A binder for this site has to cover hydrophobic and aromatic side chains while also satisfying the polar and positively charged groups scattered among them. Burying a leucine is usually favorable, but burying a lysine or arginine without a partner is costly, and this surface has both kinds of residue. The target is a helix-turn-helix transcriptional regulator from a Saprospiraceae bacterium, and the binder is a 115-residue nanobody. Every structure and binding effect described here comes from computed models of the complex, and none is measured.

Target sequence: MNLDTISTREKQVLYLLANEYRTDEIADKLFISPHTVISHRRHLLEKLNVRNTAGMVRVAFECGLLRIPVFARDPYS

Starting nanobody: QVQLQESGGGLVQAGGSLRLSCAASGSISSTYNMTWYRQAPGKQREWVATMLWFDLALYASSVEGRFTLSRDNAKNTVYLQMNSLKPEDTAVYYCNLTQGSGEYWGQGTQVTVSS

Here is the predicted structure of the unmutated complex.
């Protein structure tokens, strides 16, 4: 799978989904509408040929989009 | 082999600004992530901000809105613009680079914010 077929915005959405952010939280963080987040998610499912977010995360690790340790979370939450 | 060189620390009045740089040299992949941590005397090191290789910047809640990351890919350099500085921001700031070949640390740069 070629990472160049995944847009920069799609990579950002995928990462935030993998960090358990909800659609509204992703929309706020990226300064886009929730509708746009949903569209990015749908495109990710199609481009990665996976059925759900668990599949997205698995493929993201396999292709090197995500690496361990990969998550930075706010320790104040 | 990766070497990190931090710069831009110093002494500044509360409310002021500083810009930190972390320049990476050596065998740098195009998919590196760069993270800033800070450590005040007697405290645990805390995460400040991360620039992911696909241009997503993430911030600790204590700095969000005041600190901004940017990246110059031609120079393999990540900048931390620190505005509206508070005495609580006083610490040694460390940059950290991760890529497929491992994890690397800078030596740190001192930031001191006086009231």
């Amino acid at each position: 799978m070629n990472l160049d077929t995944i847009s920069t915005r799609e990579k950002q959405v995928l990462y935030l989904l993998a960090n358990e952010y909800r659609t509204d939280e992703i929309a706020d963080k990226l300064f886009i509408s929730p509708h746009t987040v949903i569209s990015h998610r749908r495109h990710l499912l199609e481009k990665l040929n996976v059925r759900n977010t668990a599949g997205m995360v698995r493929v993201a690790f396999e292709c090197g989009l995500l690496r361990i340790p990969v998550f930075a979370r706010d320790p104040y939450s | 082999q990766v070497q990190l060189q931090e710069s831009g620390g110093g002494l500044v009045q509360a409310g002021g600004s500083l810009r930190l740089s972390c320049a990476a040299s050596g065998s740098i992949s195009s998919t590196y992530n760069m993270t800033w941590y800070r450590q005040a005397p007697g405290k645990q090191r805390e995460w400040v901000a991360t620039m992911l290789w696909f241009d997503l910047a993430l911030y600790a809640s204590s700095v969000e809105g005041r600190f901004t990351l940017s990246r110059d890919n031609a120079k393999n350099t990540v900048y931390l613009q620190m505005n509206s500085l508070k005495p609580e921001d006083t610490a040694v700031y460390y940059c950290n680079l991760t890529q497929g070949s491992g994890e690397y640390w800078g030596q740190g740069t001192q930031v001191t914010v006086s009231s």

Residues are numbered sequentially along each chain, without an antibody numbering scheme. Each trial makes one substitution in the template, meaning the best nanobody design up to that point.

Trial 1 is L56Y, in CDR2. The starting nanobody cannot be placed reliably on the target, so L56 has no contacts to report. Predicted binding is weaker with the tyrosine. The variant's placement is also uncertain, which leaves no structural explanation, and the starting design remains the template.

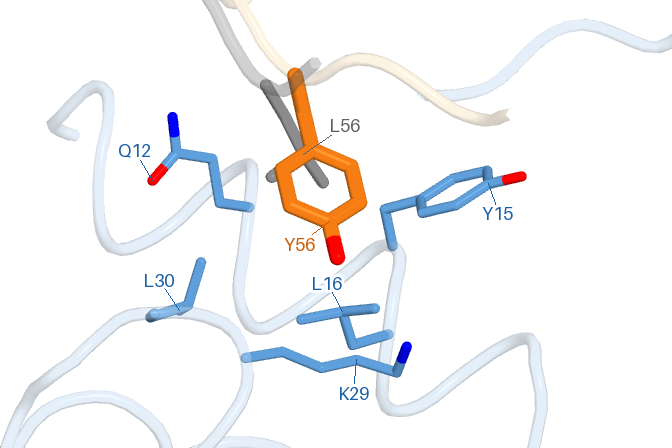
L56Y near target Q12, Y15, L16, K29 and L30, with the old side chain in gray, the new one in orange and target residues in blue. Throughout, dashed lines are the polar contacts of just the one model drawn; the text follows the consensus of the predictions, so the two can differ.

Trial 2, T31I, replaces a small hydroxyl-bearing residue in CDR1, likewise without defined partners, with a hydrophobic one. The variant underperforms in silico and is dropped. Neither model is dependable enough to say why.

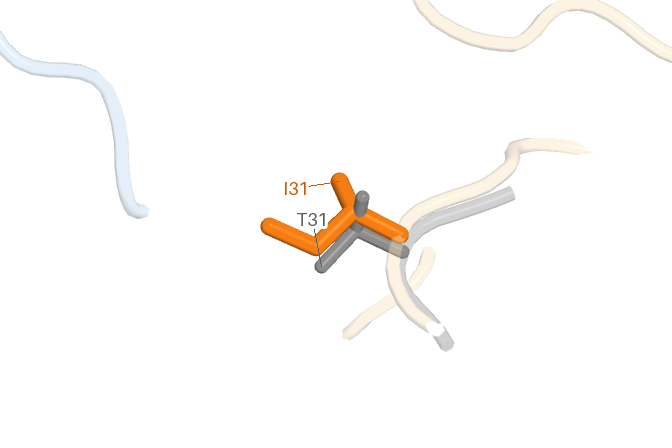
T31I, with the old binder laid onto the new pose and no target residue close enough to draw.

Trial 3 is N33D, which turns a neutral CDR1 amide with no assignable contacts into a carboxylate of nearly the same shape. Predicted affinity rises. The nanobody now takes up a credible position, with D33 forming a salt bridge to R67 in a target loop. Because the side chain hardly changes size, the negative charge is the likely cause, perhaps by favoring one orientation over many loose alternatives. N33D is carried forward.

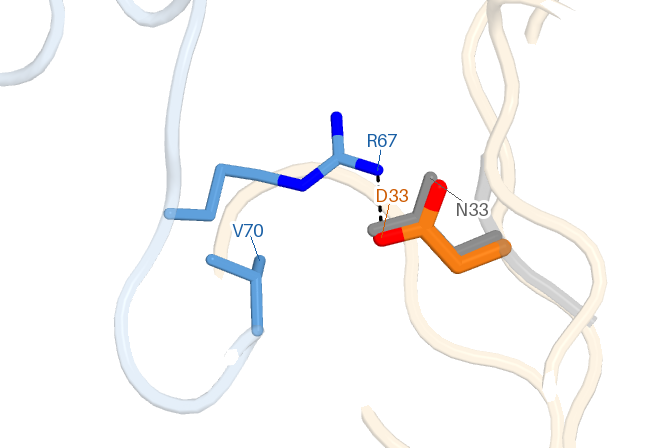
N33D beside target R67 and V70.

Trial 4 makes D55P in CDR2, where the aspartate's backbone hydrogen bonds to target Q12. The substitution is predicted to be strongly deleterious, and the model no longer settles on a binding mode. Proline has no amide hydrogen and restricts backbone angles, so it may remove that bond or bend the loop away from it. The template keeps D55.

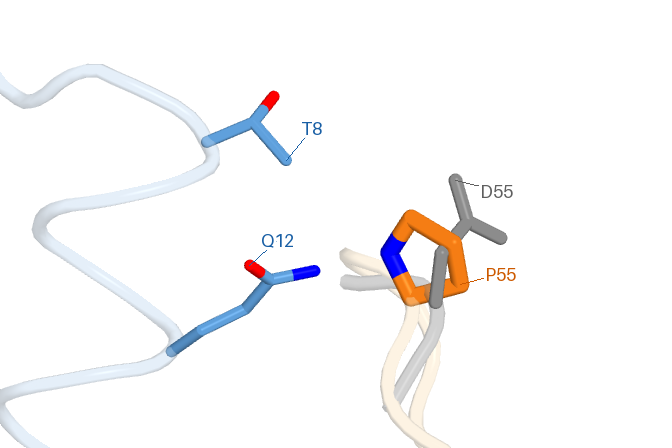
D55P with target T8 and Q12.

In trial 5, L52G removes a CDR2 side chain that rests against target Y15. Predicted affinity falls sharply, and no trustworthy complex remains. Glycine probably leaves a gap beside the aromatic ring while making the backbone more flexible, so L52 stays.

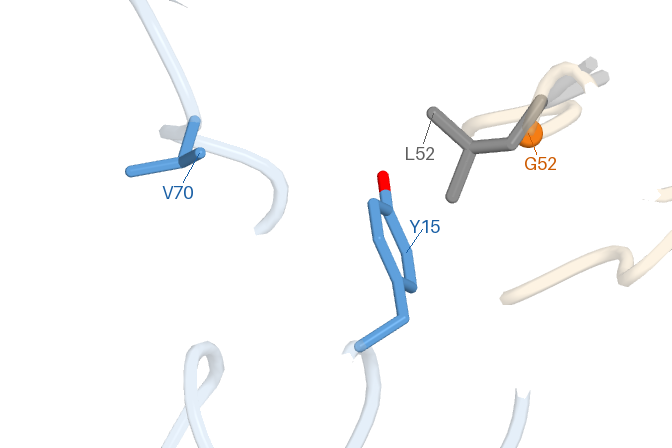
L52G next to target Y15 and V70.

Trial 6, D33L, exchanges the salt-bridge partner of target R67 for a nonpolar side chain with similar branching. This is predicted to diminish binding greatly. The nanobody's position becomes uncertain, as it is with asparagine here, which suggests that a similar shape cannot replace the charge. D33 is retained.

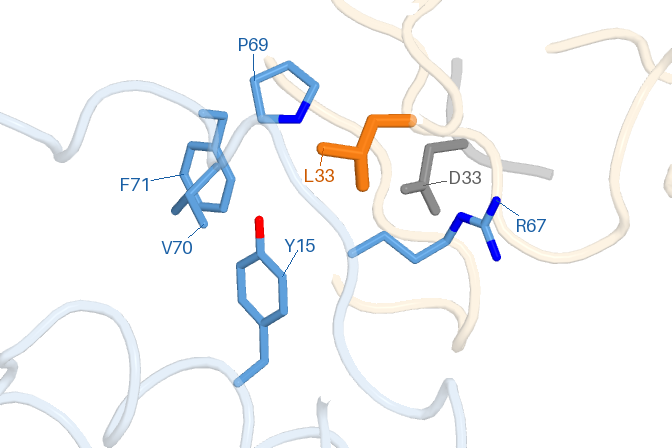
D33L among target Y15, R67, P69, V70 and F71.

Trial 7 is F54W. This CDR2 phenylalanine lies against target K11, Q12 and Y15, and its backbone hydrogen bonds to Q12. The tryptophan variant underperforms badly in silico and is set aside. It has no reliable pose to inspect, but a reasonable guess is that the larger indole does not fit the space along the target helix.

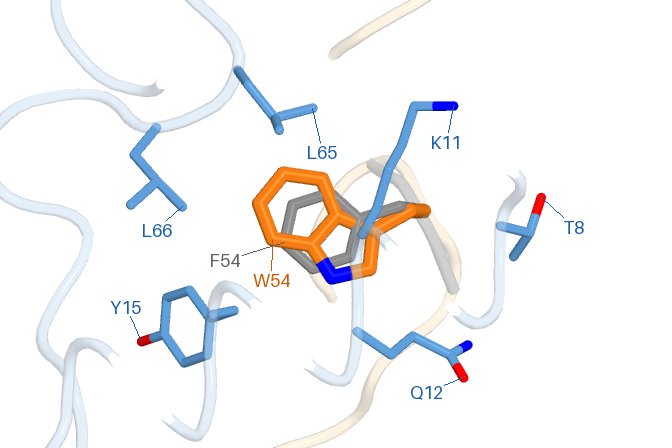
F54W, with the variant laid onto the earlier design's pose near target K11, Q12, Y15, L65 and L66.

Trial 8, L56D, puts a carboxylate where the template's leucine now touches target Y15 and L16. Predicted binding is much weaker, and the defined interface is lost. A short charged side chain would cover little of this hydrophobic patch and would pay for shedding its water, which plausibly accounts for the result. The template is unchanged.

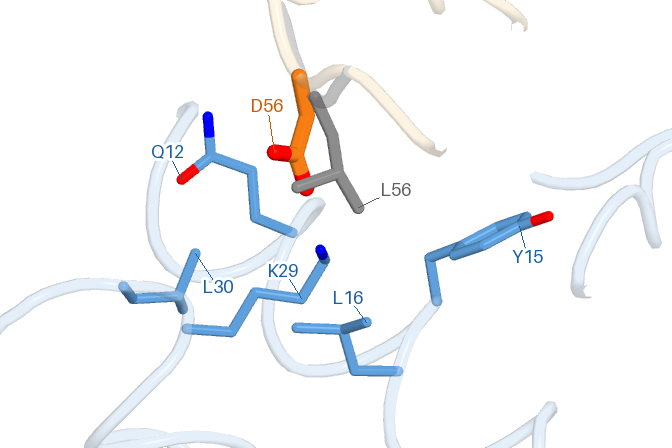
L56D, with the variant laid onto the earlier design's pose near target Y15, L16, K29 and L30.

Trial 9 makes L56Y again, this time with D33 present and the leucine sitting on target Y15 and L16. The substitution is predicted to boost binding. Y56 keeps both contacts and reaches target L30, while the nanobody's W53 gains a hydrogen bond to the backbone of target L65. The longer aromatic side chain appears to cover more of the patch. The contrast with trial 1 suggests that this reach helps only once D33 has established the orientation, so a substitution rejected in a poorly defined complex can deserve another try. The template now carries N33D and L56Y.

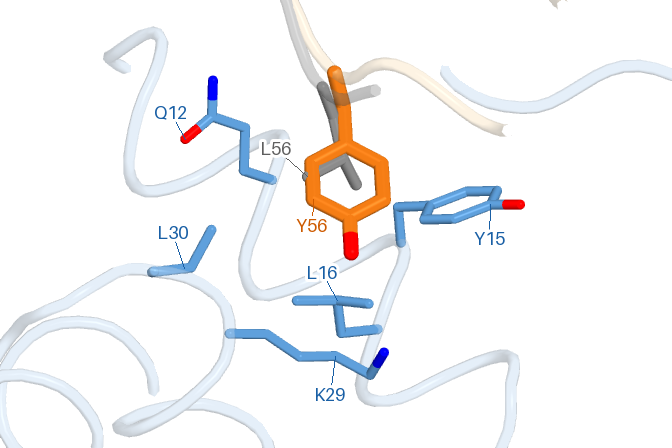
L56Y with target Q12, Y15, L16, K29 and L30.

Trial 10 is T31N, at a residue whose backbone now hydrogen bonds to target R67. The change is predicted to be neutral. Asparagine preserves the bond, presumably because a main-chain interaction can tolerate either small polar side chain. The template keeps T31.

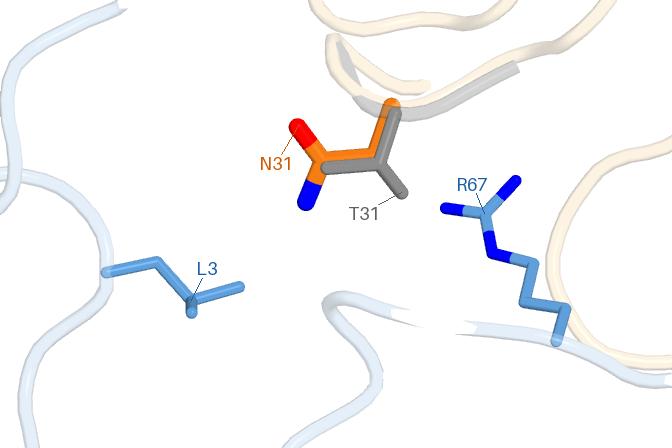
T31N near target L3 and R67.

In trial 11, L58D replaces another CDR2 leucine in contact with target Y15. The variant outperforms the template in silico. D58 still lies against Y15 and also hydrogen bonds to it. Elsewhere, the nanobody's T31 adds a hydrogen bond to target R67, T98 in CDR3 comes against the same arginine, and F54 picks up target L65. Tyrosine offers a hydroxyl as well as a ring, and engaging it may seat the whole nanobody more closely. Compare L56D, the same chemical exchange nearby: the local partners seem to decide whether a carboxylate is welcome. L58D joins the template.

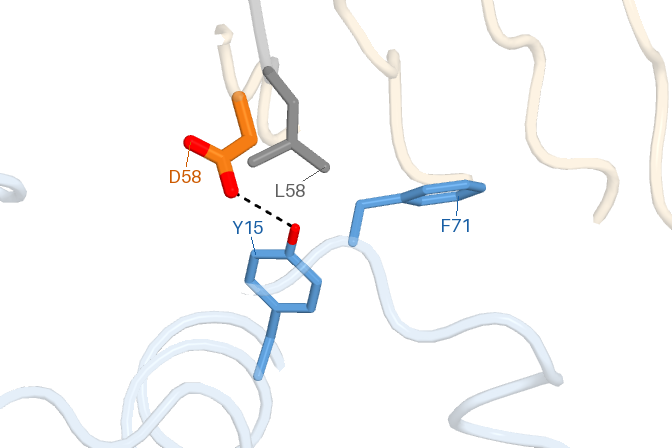
L58D beside target Y15 and F71.

Trial 12, L52I, swaps the leucine on target Y15 for its isomer. Predicted affinity falls steeply. I52 still touches Y15, but the nanobody's W53 loses target L3, while W47 gains a contact and D58 a salt bridge with target R73. Branching closer to the backbone may shift the interface unfavorably, although these contacts do not explain so large a loss. L52 is kept.

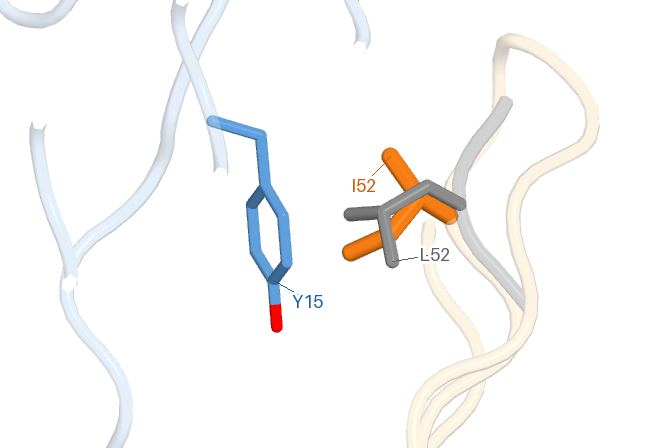
L52I against target Y15.

Trial 13 is Y56Q. In the current template, this tyrosine contacts target Q12, Y15, L16 and L30. Glutamine is predicted to be highly deleterious, leaving no convincing arrangement of the two proteins. A flexible polar amide probably cannot supply the broad nonpolar face that the patch favors, and Y56 stays.

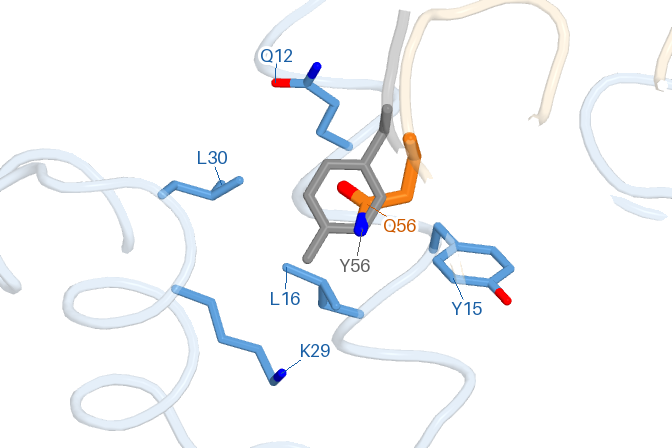
Y56Q among target Q12, Y15, L16, K29 and L30.

Trial 14, D33K, reverses the charge of the residue paired with target R67. Predicted binding is far weaker, and the nanobody can no longer be placed with confidence. Repulsion between lysine and arginine is a likely contributor. Of asparagine, leucine, lysine and aspartate, only the acid supports a defined complex, and it remains in the template.

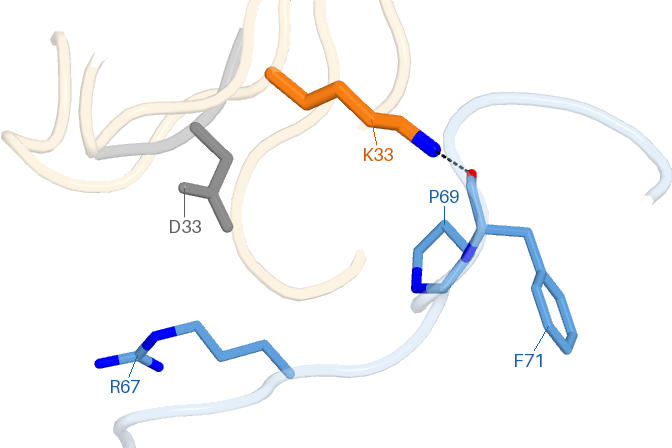
D33K near target R67, P69 and F71.

Trial 15 makes Y56R, again replacing the ring that spans target Q12, Y15, L16 and L30. In silico the variant underperforms by a wide margin, with no dependable pose, and is discarded. Arginine has ample length, but it would bring a positive charge onto leucines and near target K29. Together with aspartate and glutamine, it suggests that this position needs a largely nonpolar surface.

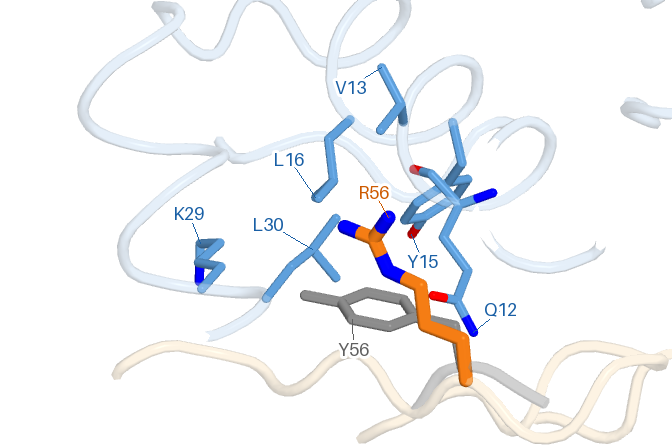
Y56R, with the variant laid onto the earlier design's pose near target Q12, Y15, L16, K29 and L30.

Trial 16 is Y32L, at a CDR1 tyrosine that only grazes target R67. Predicted affinity is essentially unchanged. Leucine makes the same marginal contact, so the ring seems to add little to the interface even though it is next to D33 in sequence. The substitution is not adopted.

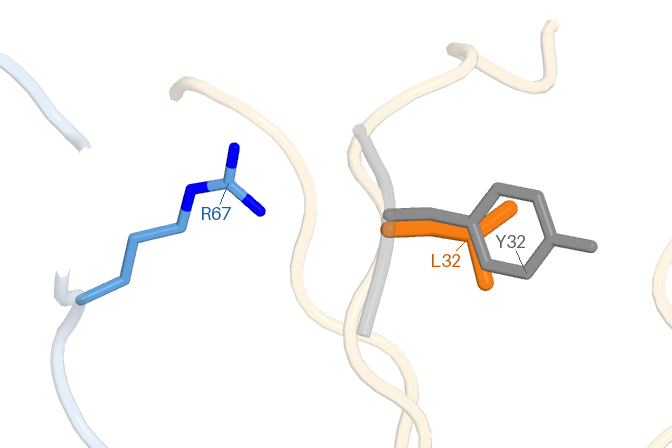
Y32L with target R67.

In trial 17, L52M puts a flexible, unbranched side chain in place of the leucine on target Y15. The predicted effect is neutral. M52 keeps Y15 and also reaches target V70, without a net gain, so the template retains leucine. Taken with glycine and isoleucine, this suggests that the position needs hydrophobic bulk without a branch at the beta carbon.

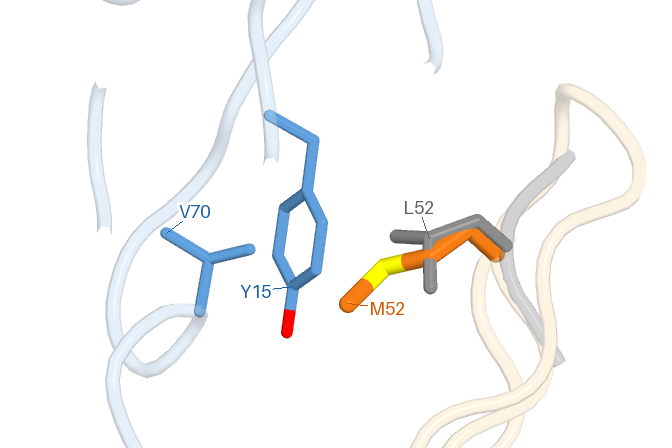
L52M beside target Y15 and V70.

Trial 18 is F54D. The phenylalanine now nestles among target K11, Q12, Y15, L65 and L66 and retains its backbone hydrogen bond to Q12. The substitution is predicted to diminish binding. The nanobody adopts a different pose, in which D54 forms a salt bridge with target R42. Losing the ring probably makes the original site unfavorable, and the new charge pair belongs to another, less favored binding mode. F54 stays.

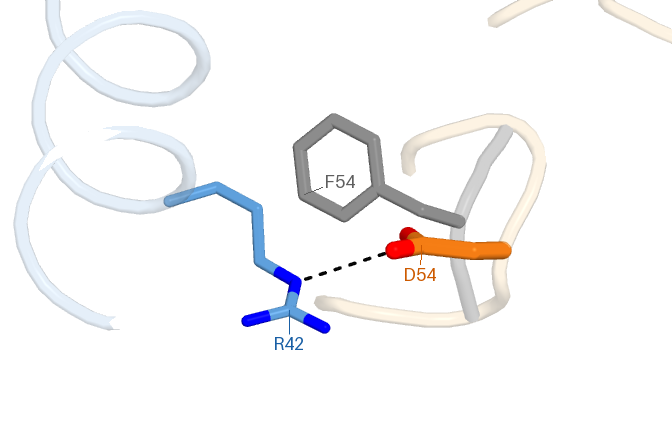
F54D and target R42, with the old binder laid onto the new pose.

The best design overall is the template from trial 11, carrying N33D, L56Y and L58D. Its predicted binding is far stronger than that of the starting nanobody, although confidence in the modelled interface is only moderate.

Final nanobody: QVQLQESGGGLVQAGGSLRLSCAASGSISSTYDMTWYRQAPGKQREWVATMLWFDYADYASSVEGRFTLSRDNAKNTVYLQMNSLKPEDTAVYYCNLTQGSGEYWGQGTQVTVSS

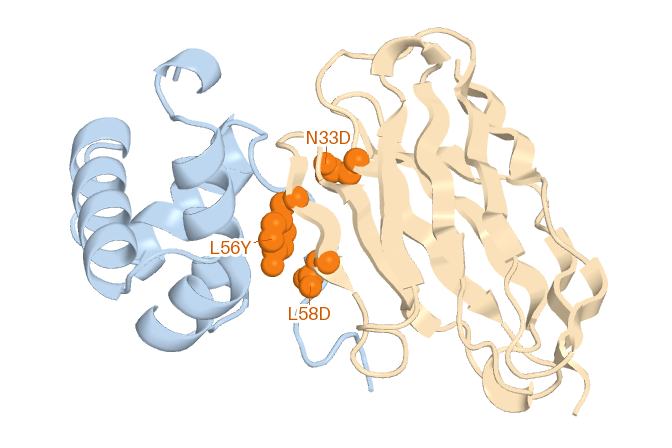
The whole final complex, with the target in pale blue, the binder in pale orange and the side chains that differ from the start as orange spheres.

For this target, the predictions favor an acidic anchor in CDR1 combined with a largely aromatic and hydrophobic CDR2. The anchor is aspartate at nanobody position 33, paired with target R67 and supported by T31 and T98. CDR2 gathers around target Y15. It does best with leucine or methionine at 52, phenylalanine at 54, a tyrosine at 56 that extends to target L16 and L30, and an aspartate at 58 that hydrogen bonds to Y15. The model also places the nanobody's W53 against target L3, K11 and L65, framework W47 against target F71, and framework E64 in a salt bridge with target K29, though no trial tests those positions.

The predictions argue against a neutral or positive residue at 33, glycine or beta branching at 52, a larger ring or an acid at 54, proline at 55, and charged or strongly polar side chains at 56. Asparagine at 31 and leucine at 32 are tolerated without a predicted gain. Around target Y15, shape appears to matter as much as chemical class, so even conservative substitutions there need checking individually.